The target was the nucleoside triphosphate pyrophosphohydrolase from Agricanvirus.

Target sequence: MADINYYELIRNWGKARNIIGGGSTPIDQFIKGTTEAAELWANVLGKEPAKLKDDIGDTLVCLTQSYGIAGSVVIEDAASHADQHLASLRKDYEAYGEWALKRFALKVLRSMSDISTQIEHAQFEPDRHCPDRLSDETAELVAVLTVIAENQGWTLEECLEEAYNDIKDRKGVMFNGGFVKEASLSVERAQEMLASGTVGGVGAEYLNGYISANS

Starting binder sequence: MSEFERRFEAFLRDFFRRNFGVDDPEGRGVRLSGRQFREYFRDFIAFYIDYAKDHDPEFQRLLRETLR

Predicted structure:
């Protein structure tokens, strides 16, 4: 019986769709992560806590892709250090009372802001990039996401599993910074994408398979 | 789609339109410079502050306390 590494499954999904491997950037995927964190805020403010499960998982999916492209931090290794923050955050439940979700959601935003500096450095200023700092900030973010999940009766792993299950059969490929859904493809579009020279590796294999199946 | 989601999509469209001339909330086909990314995140925080001001004055107080 083997433990399931959902972060690795998510990276493999991203590689198969050329998100990792040339089709996207650390910043592109991090920006998508900020939109998921924004939805977390919307659901806290709108008092729709059932939707927080998707927000937590989707945020981690985007960061997994971002870090997979950047290559300096293995996200699950950083996440394994989240435990050191949990006791303090759980005491904050008692201190914050009915405001706990709002305060934790603000901590998510703070952590994303701190992480953003390291994502910018990884992409544009590698001499200034500090993997240890990115790892530390990631551990804090994962800890905050964990206590938000616990507040709702979930484990972080359940959030990741659901997010992976939602994407694992999603078909398409990353092209010029955008995910092109299979439903929006045609043989002509796939041929043009291949001819552009900007889709390689497994993305090209996917497009060639699509052309073969639909010609 | 909630009011927050509609306003957030409008924010994204405005950011990409102003910076790249693209009417797409996902900003497909553009690449941000480091400066543009910093501006994105600054504007992202400002969006939260403005939204909180309109919808939850106590949340706005918490936001100022937390993000300092």
């Amino acid at each position: 019986m083997a433990d399931i590494n959902y972060y690795e499954l998510i990276r493999n999904w991203g590689k198969a769709r050329n998100i990792i491997g040339g089709g996207s950037t650390p910043i592109d995927q991090f920006i998508k992560g900020t939109t998921e964190a924004a939805e977390l805020w919307a659901n806290v403010l709108g008092k729709e806590p059932a939707k927080l499960k998707d927000d937590i998982g989707d945020t981690l999916v985007c960061l997994t892709q971002s870090y997979g492209i950047a290559g300096s931090v293995v996200i699950e290794d950083a996440a394994s250090h989240a435990d050191q923050h949990l006791a303090s955050l759980r005491k904050d439940y008692e201190a914050y009372g009915e405001w706990a979700l709002k305060r934790f959601a603000l901590k998510v935003l703070r952590s994303m802001s701190d992480i953003s500096t390291q994502i910018e450095h990884a992409q544009f200023e590698p001499d200034r990039h500090c993997p240890d700092r990115l790892s530390d900030e990631t551990a804090e973010l994962v800890a905050v996401l964990t206590v938000i999940a616990e507040n709702q009766g979930w484990t972080l792993e359940e959030c990741l599993e659901e997010a992976y299950n939602d994407i694992k059969d999603r078909k398409g490929v990353m092209f010029n910074g955008g995910f092109v859904k299979e439903a929006s493809l045609s043989v002509e579009r796939a041929q043009e994408m291949l001819a552009s020279g900007t889709v390689g590796g497994v993305g090209a294999e996917y497009l060639n398979g699509y052309i073969s199946a639909n010609s | 789609m909630s009011e927050f989601e509609r306003r957030f999509e409008a924010f994204l469209r405005d950011f990409f339109r102003r910076n790249f001339g693209v009417d797409d909330p996902e900003g497909r086909g553009v690449r941000l410079s480091g400066r543009q990314f910093r501006e994105y995140f600054r504007d992202f925080i400002a969006f939260y502050i403005d939204y909180a001001k309109d919808h939850d004055p106590e949340f706005q107080r918490l936001l100022r306390e937390t993000l300092r």

Every structure and binding outcome described here came from computational prediction, and none was measured.

## Step 1: L67F

Let's begin near the end of the binder's third helix, with L67F. The original leucine rested against Leu109 and Arg110 of the target.

The mutant was predicted to bind far better, and it became the running best. Phe67 touched those same residues, while binder Ile45 lost its contact with target Leu109. With no new partners involved, the likely explanation was fit: a broad aromatic ring could cover more of the leucine and the nonpolar stem of the arginine.

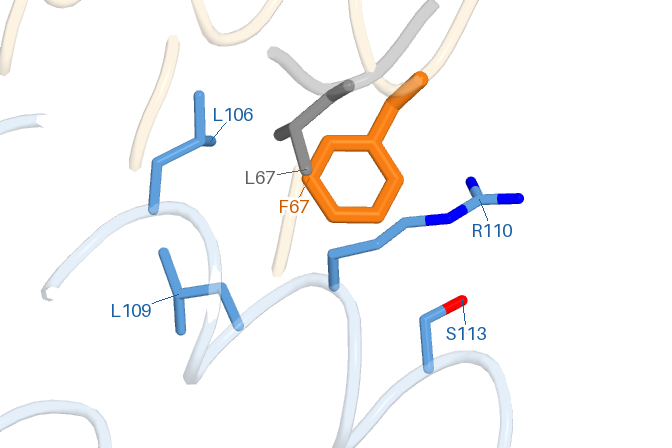
L67F beside target Leu106, Leu109, Arg110 and Ser113, with the old side chain in gray, the new one in orange and target residues in blue. Dashes in these pictures mark polar contacts in a single prediction; the discussion ignores those that don't recur across predictions.

## Step 2: G29Q and Y48M

Next came G29Q with Y48M. Gly29, in a binder loop, only grazed target Asn176. Tyr48, in the second helix, lay against target Ala38, Trp41 and Leu109 and hydrogen-bonded to the Ala38 backbone.

The pair ranked about level with the running best and was not kept. Gln29 settled against Asn176, and Met48 retained the tyrosine's packing partners without the hydrogen bond. That bond may have been dispensable, although a gain at one position could have hidden a loss at the other.

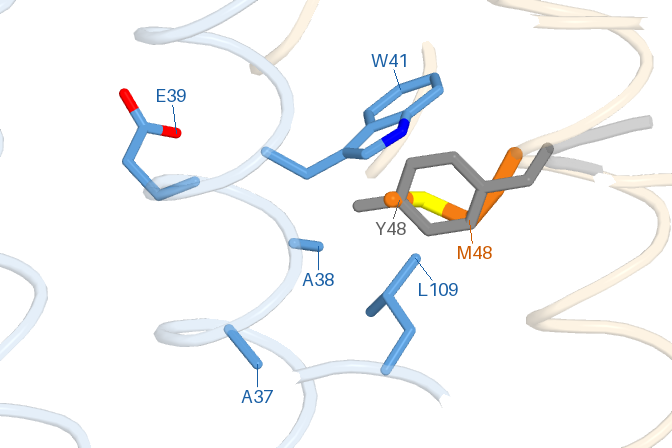
Y48M with target Ala38, Trp41 and Leu109.

## Step 3: L32W and F41M

This step combined L32W with F41M. The binder's loop residue Leu32 touched target Ile31, and Phe41, in the second helix, sat against target Phe30, Thr34, Met112 and Ser113.

Together they outperformed the running best in silico, and both were carried forward. Trp32 reached Ile27 as well as Ile31 on the target, while Met41 contacted Phe30, Thr34 and Ser116. Binder Arg31 lost its contact with target Thr25 and its salt bridge to Asp28. Either wider coverage by tryptophan or methionine's flexibility might have helped; this step alone could not say which.

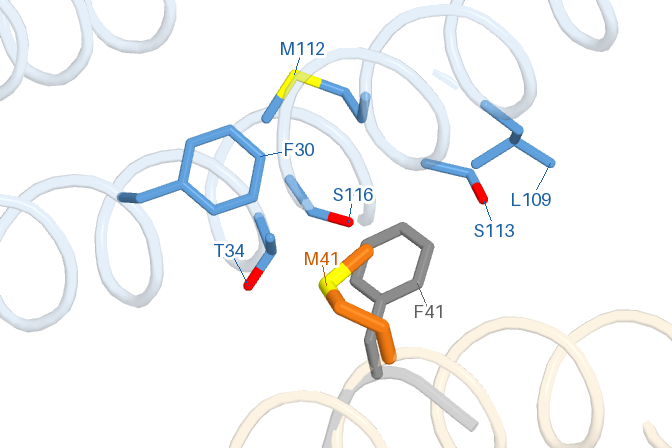
F41M among target Phe30, Thr34, Met112, Ser113 and Ser116.

## Step 4: E58D

E58D shortened an acidic side chain in the loop before the binder's third helix, where the glutamate leaned on target Trp99.

The mutation was predicted to be harmless but offered no gain, so Glu58 stayed. Aspartate still reached Trp99, suggesting that side-chain length mattered little here. Binder Glu5 also no longer sat close to the like-charged target Glu39, with no evident benefit.

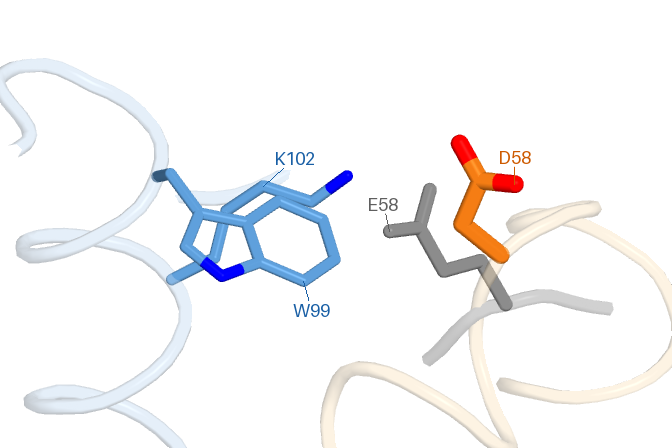
E58D near target Trp99 and Lys102.

## Step 5: F37L

Now consider F37L. From the binder's second helix, Phe37 spanned target Ile27, Phe30, Ile31, Ser116 and Glu120.

The ranking hardly moved, and the running best was unchanged. Leu37 held on to only Ile27 and Glu120. Meanwhile, binder Gly29 gained a backbone hydrogen bond with target Asn176, and binder Met41 reached target Ser113. Those additions may have offset the lost packing, or the ring may have contributed less than its reach suggested.

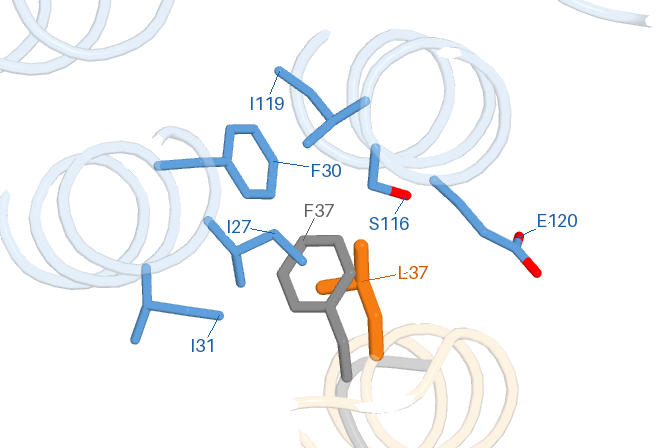
F37L with target Ile27, Phe30, Ile31, Ser116 and Glu120.

## Step 6: G27Q

G27Q added a polar side chain to a binder loop, at a glycine that just brushed target Gly178.

This variant was predicted to bind about as well as the running best and was set aside. Gln27 found no lasting partner on the target, consistent with a position at the margin of the interface.

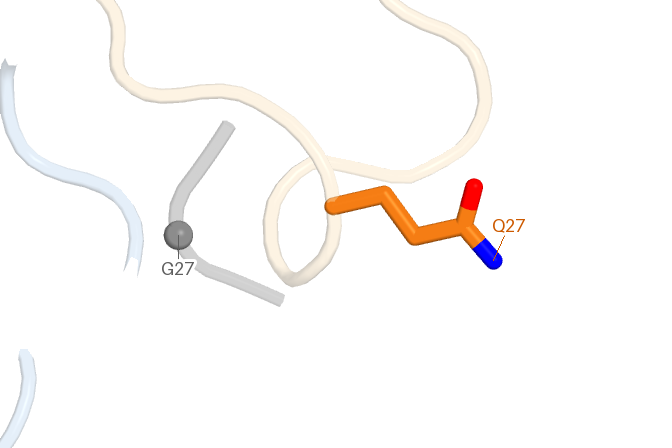
G27Q, with the old binder overlaid on the new pose and no target residue near enough to draw.

## Step 7: F44L

Back in the binder's second helix, F44L replaced a ring that lay against target Thr34 and Leu109.

The mutation was predicted to be helpful and joined the running best. Leu44 itself touched only Thr34, but binder Met41 now met target Ser113, and binder Tyr51 met target Leu45. Perhaps the smaller side chain let the helix settle more comfortably, improving the packing on either side.

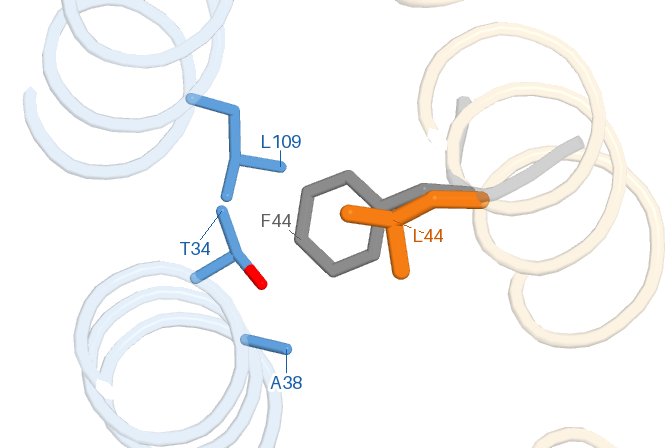
F44L beside target Thr34, Ala38 and Leu109.

## Step 8: D56N and L63F

Here D56N was paired with L63F. Asp56, in a binder loop, formed a salt bridge with target Lys102, and Leu63, in the third helix, contacted target Leu106.

The combination ranked worse and was dropped. Neutral Asn56 lost the salt bridge and merely skimmed target Trp99. Phe63 extended to target Leu109 while keeping Leu106, but binder Thr66 stopped packing against target Arg110. The cost could have come from the missing charge pair, from the larger ring displacing a neighbor, or from both.

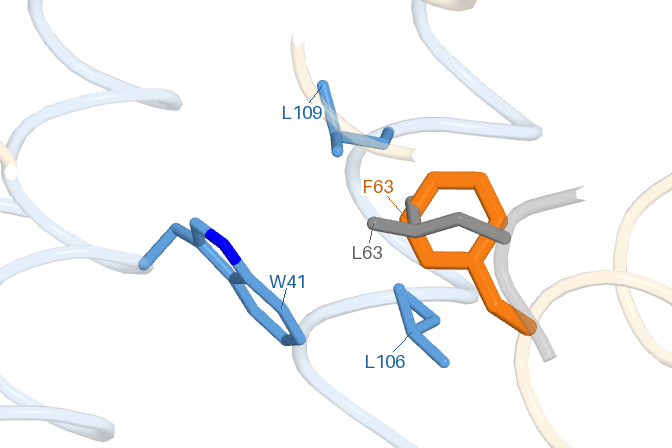
L63F with target Trp41, Leu106 and Leu109.

## Step 9: D56W and F59A

D56W and F59A changed that same binder loop. Asp56 was paired with target Lys102, while Phe59 nestled among target Trp41, Leu45, Lys102 and Leu106.

Predicted to bind better, this variant became the running best. Trp56 spread across target Leu45, Trp99, Lys102, Arg103 and Leu106, whereas Ala59 scarcely reached Trp99. Binder Leu62 left Trp99, it and binder Phe67 both gained Leu106, and binder Tyr51 picked up target Ala42.

Notice that the loop's large ring had effectively changed position. Alanine may have made room for tryptophan to cover this largely nonpolar patch, outweighing the lost salt bridge. Neither mutation was tested alone, so the credit belonged to the pair.

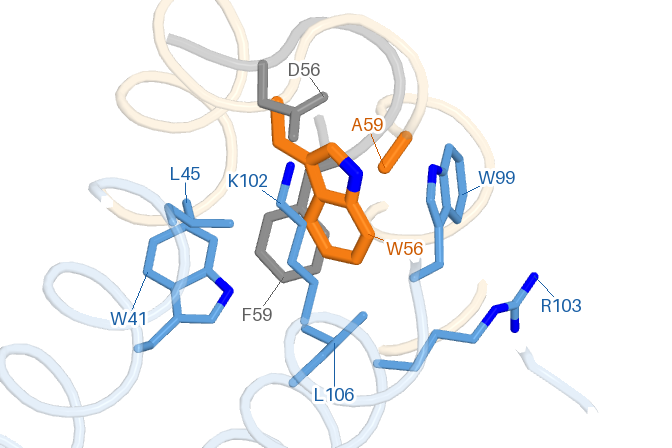
D56W and F59A among target Trp41, Leu45, Trp99, Lys102, Arg103 and Leu106.

## Step 10: F37L and Y48L

F37L returned, now with Y48L. In the binder's second helix, Phe37 still covered target Ile27, Phe30, Ile31, Ser116 and Glu120, and Tyr48 touched target Trp41 and Leu109.

The pair was predicted to be harmless, without an advantage, and was not adopted. Leu37 again kept only Ile27 and Glu120, while Leu48 retained its partners and added target Ala38. Other contacts came and went: binder Trp56 gained target Trp41, for example, as binder Tyr51 lost it. Apparently neither mutated position required an aromatic ring.

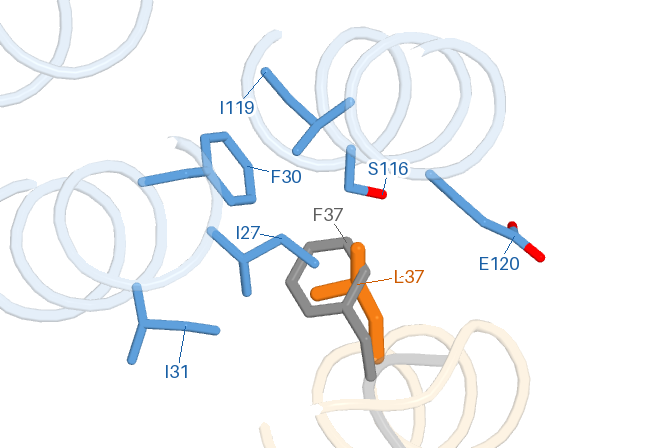
F37L beside target Ile27, Phe30, Ile31, Ser116 and Glu120.

## Step 11: R38I and Y40A

R38I and Y40A also fell in the binder's second helix. Arg38 lay along target Glu120 and formed a salt bridge with it. Tyr40 rested on target Ile31 and Thr34, hydrogen-bonding to the threonine.

This variant underperformed in silico by a wide margin and was discarded. Ile38 still touched Glu120 but could not pair with its charge, and Ala40 made no consistent contact. Losing both polar interactions along with the tyrosine's packing probably explained the drop, though each mutation's share remained unknown.

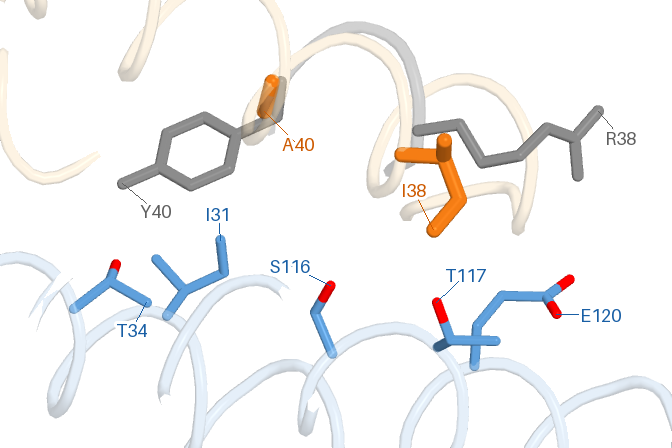
R38I and Y40A with target Ile31, Thr34 and Glu120.

## Step 12: W32L

W32L restored the binder's original loop residue, removing a tryptophan that contacted target Ile27 and Ile31.

The reversion ranked about the same, so Trp32 remained. Leu32 touched only Ile31, but binder Arg31 recovered its contact with target Thr25 and its salt bridge to Asp28, possibly an even trade. Think back to step 3: this result pointed to F41M as the likelier source of that gain.

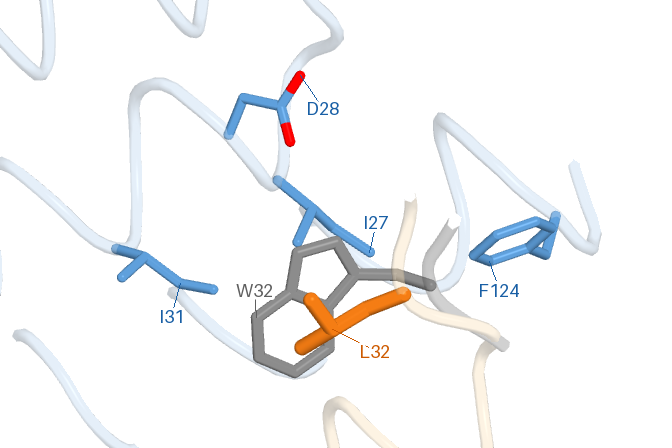
W32L near target Ile27, Asp28 and Ile31.

## Step 13: A59P

A59P placed proline in the binder loop carrying Trp56, where alanine had made only glancing contact with target Trp99.

The mutation was predicted to be harmful, and alanine was retained. Pro59 had no stable target contact, and packing shifted elsewhere, with binder Arg28 leaving target Gly178 and binder Tyr51 leaving target Ala42. Other contacts were gained, so these changes gave no clear explanation. Proline's restricted backbone may have suited the loop poorly.

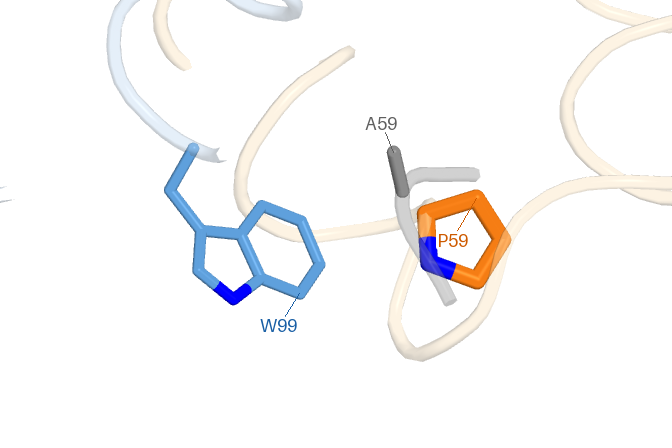
A59P beside target Trp99.

## Step 14: W32F

W32F put a smaller aromatic ring where the binder's loop tryptophan met target Ile27 and Ile31.

Predicted binding was essentially unchanged, and the running best stood. Phe32 reached both isoleucines. Since leucine, phenylalanine and tryptophan all performed alike, this position seemed to accept hydrophobic side chains of quite different sizes.

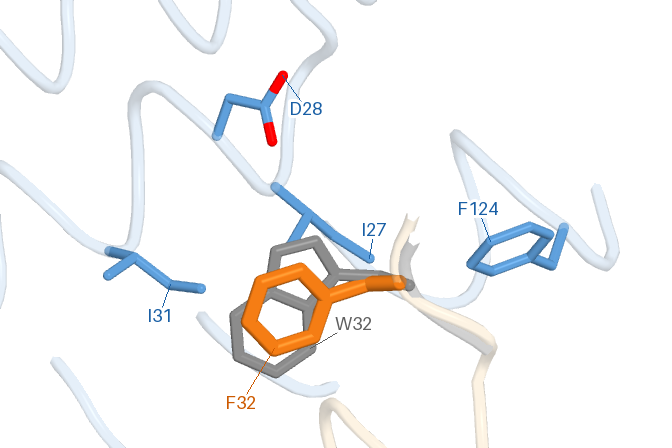
W32F with target Ile27, Asp28 and Ile31.

## Step 15: T66F and F67L

T66F and F67L moved the phenylalanine one place earlier in the binder's third helix. Thr66 touched target Leu106 and Arg110, with a backbone hydrogen bond to the arginine, and Phe67 covered target Leu106, Leu109 and Arg110.

The result ranked far worse, and neither mutation was kept. Phe66 preserved only the backbone hydrogen bond, Leu67 reached only Arg110, and binder Trp56 lost target Arg103. Given step 1, removing Phe67 probably accounted for some of the damage, and a ring next door did not appear to replace it.

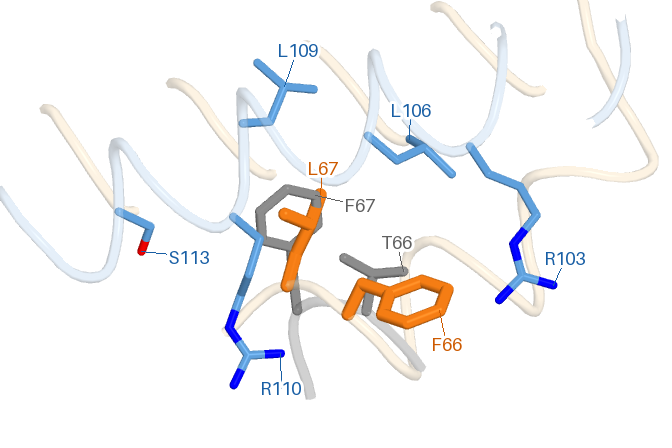
T66F and F67L beside target Arg103, Leu106, Leu109 and Arg110.

## Step 16: L62F

Earlier in the same binder helix, L62F enlarged a leucine that sat against target Arg103 and Leu106.

The variant was predicted to bind worse, so Leu62 stayed. Phe62 kept Arg103 but exchanged Leu106 for target Trp99, and among the shifts elsewhere, binder Tyr51 lost target Ala42. Leucine's branched shape may have fitted beside Leu106 better than a flat ring could.

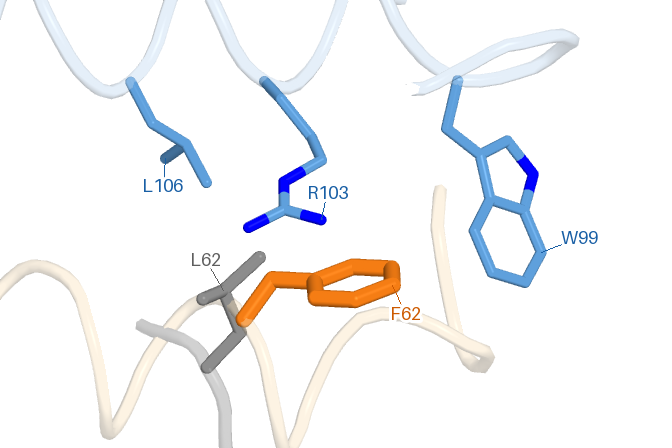
L62F with target Trp99, Arg103 and Leu106.

## Step 17: F67Y

F67Y added a hydroxyl to the ring in the binder's third helix that lay over target Leu106, Leu109 and Arg110.

Tyrosine underperformed phenylalanine in silico and was not carried forward. Tyr67 held no persistent contact with the target. Plausibly, the site had no room for the hydroxyl, or no partner to repay the cost of taking it out of water.

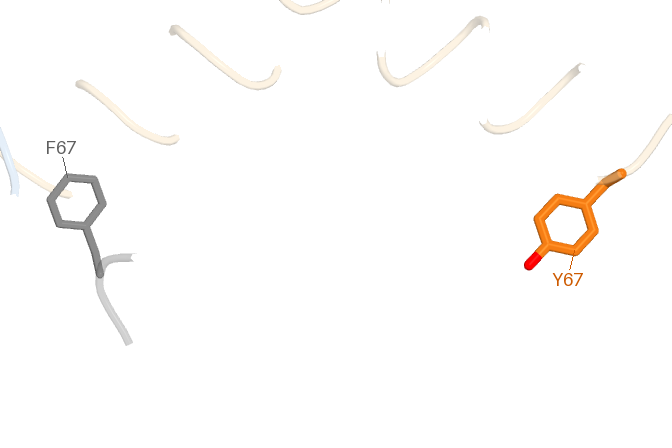
F67Y, with the old binder overlaid on the new pose and no target residue close enough to show.

## Step 18: F4V and G34V

F4V and G34V introduced valines into the binder's first and second helices. Phe4 covered target Ala38, Glu39 and Ala42, while Gly34 lay just within reach of target Glu120 and Phe124.

The pair was predicted to be very harmful and was rejected. Val4 retained only Ala42. Val34 pressed against Glu120 and Phe124, and binder Arg38 now sat near the like-charged target Arg128. Lost coverage at position 4, crowding at position 34 and charge repulsion were all possible causes that this step could not separate.

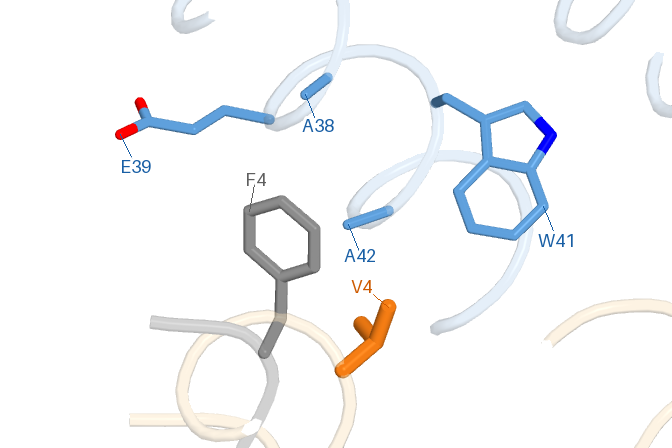
F4V near target Ala38, Glu39, Trp41 and Ala42.

## What the predictions favored

The best design overall was the one from step 9. It carried L32W, F41M, F44L, D56W, F59A and L67F, ranked far better than the start, and had a confidently predicted interface.

Final binder sequence: MSEFERRFEAFLRDFFRRNFGVDDPEGRGVRWSGRQFREYMRDLIAFYIDYAKDHWPEAQRLLRETFR

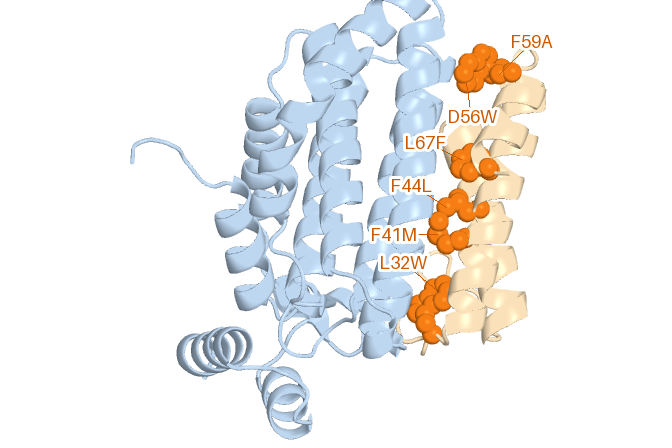
The whole final complex, with the target in pale blue, the binder in pale orange and side chains that differ from the start as orange spheres.

So what did this target want? Most clearly, the predictions favored phenylalanine at binder position 67, against target Leu106, Leu109 and Arg110. They also favored Trp56 together with a small Ala59, covering the patch around target Leu45, Trp99 and Leu106. Leucine was preferred to phenylalanine at binder positions 44 and 62, and less direct evidence supported methionine at 41.

Paired mutations argued for keeping binder Arg38 and Tyr40, with their polar links to target Glu120 and Thr34, and for keeping binder Phe4 and Gly34. Binder positions 32, 37 and 48 tolerated each hydrophobic alternative tried.

The predictions advised against leucine or tyrosine at binder position 67, proline at 59, and the combination of Asn56 with Phe63. Overall, they favored aromatic rings at a few well-matched sites, with slimmer hydrophobic side chains between them and the second helix's links to target Glu120 and Thr34 left intact.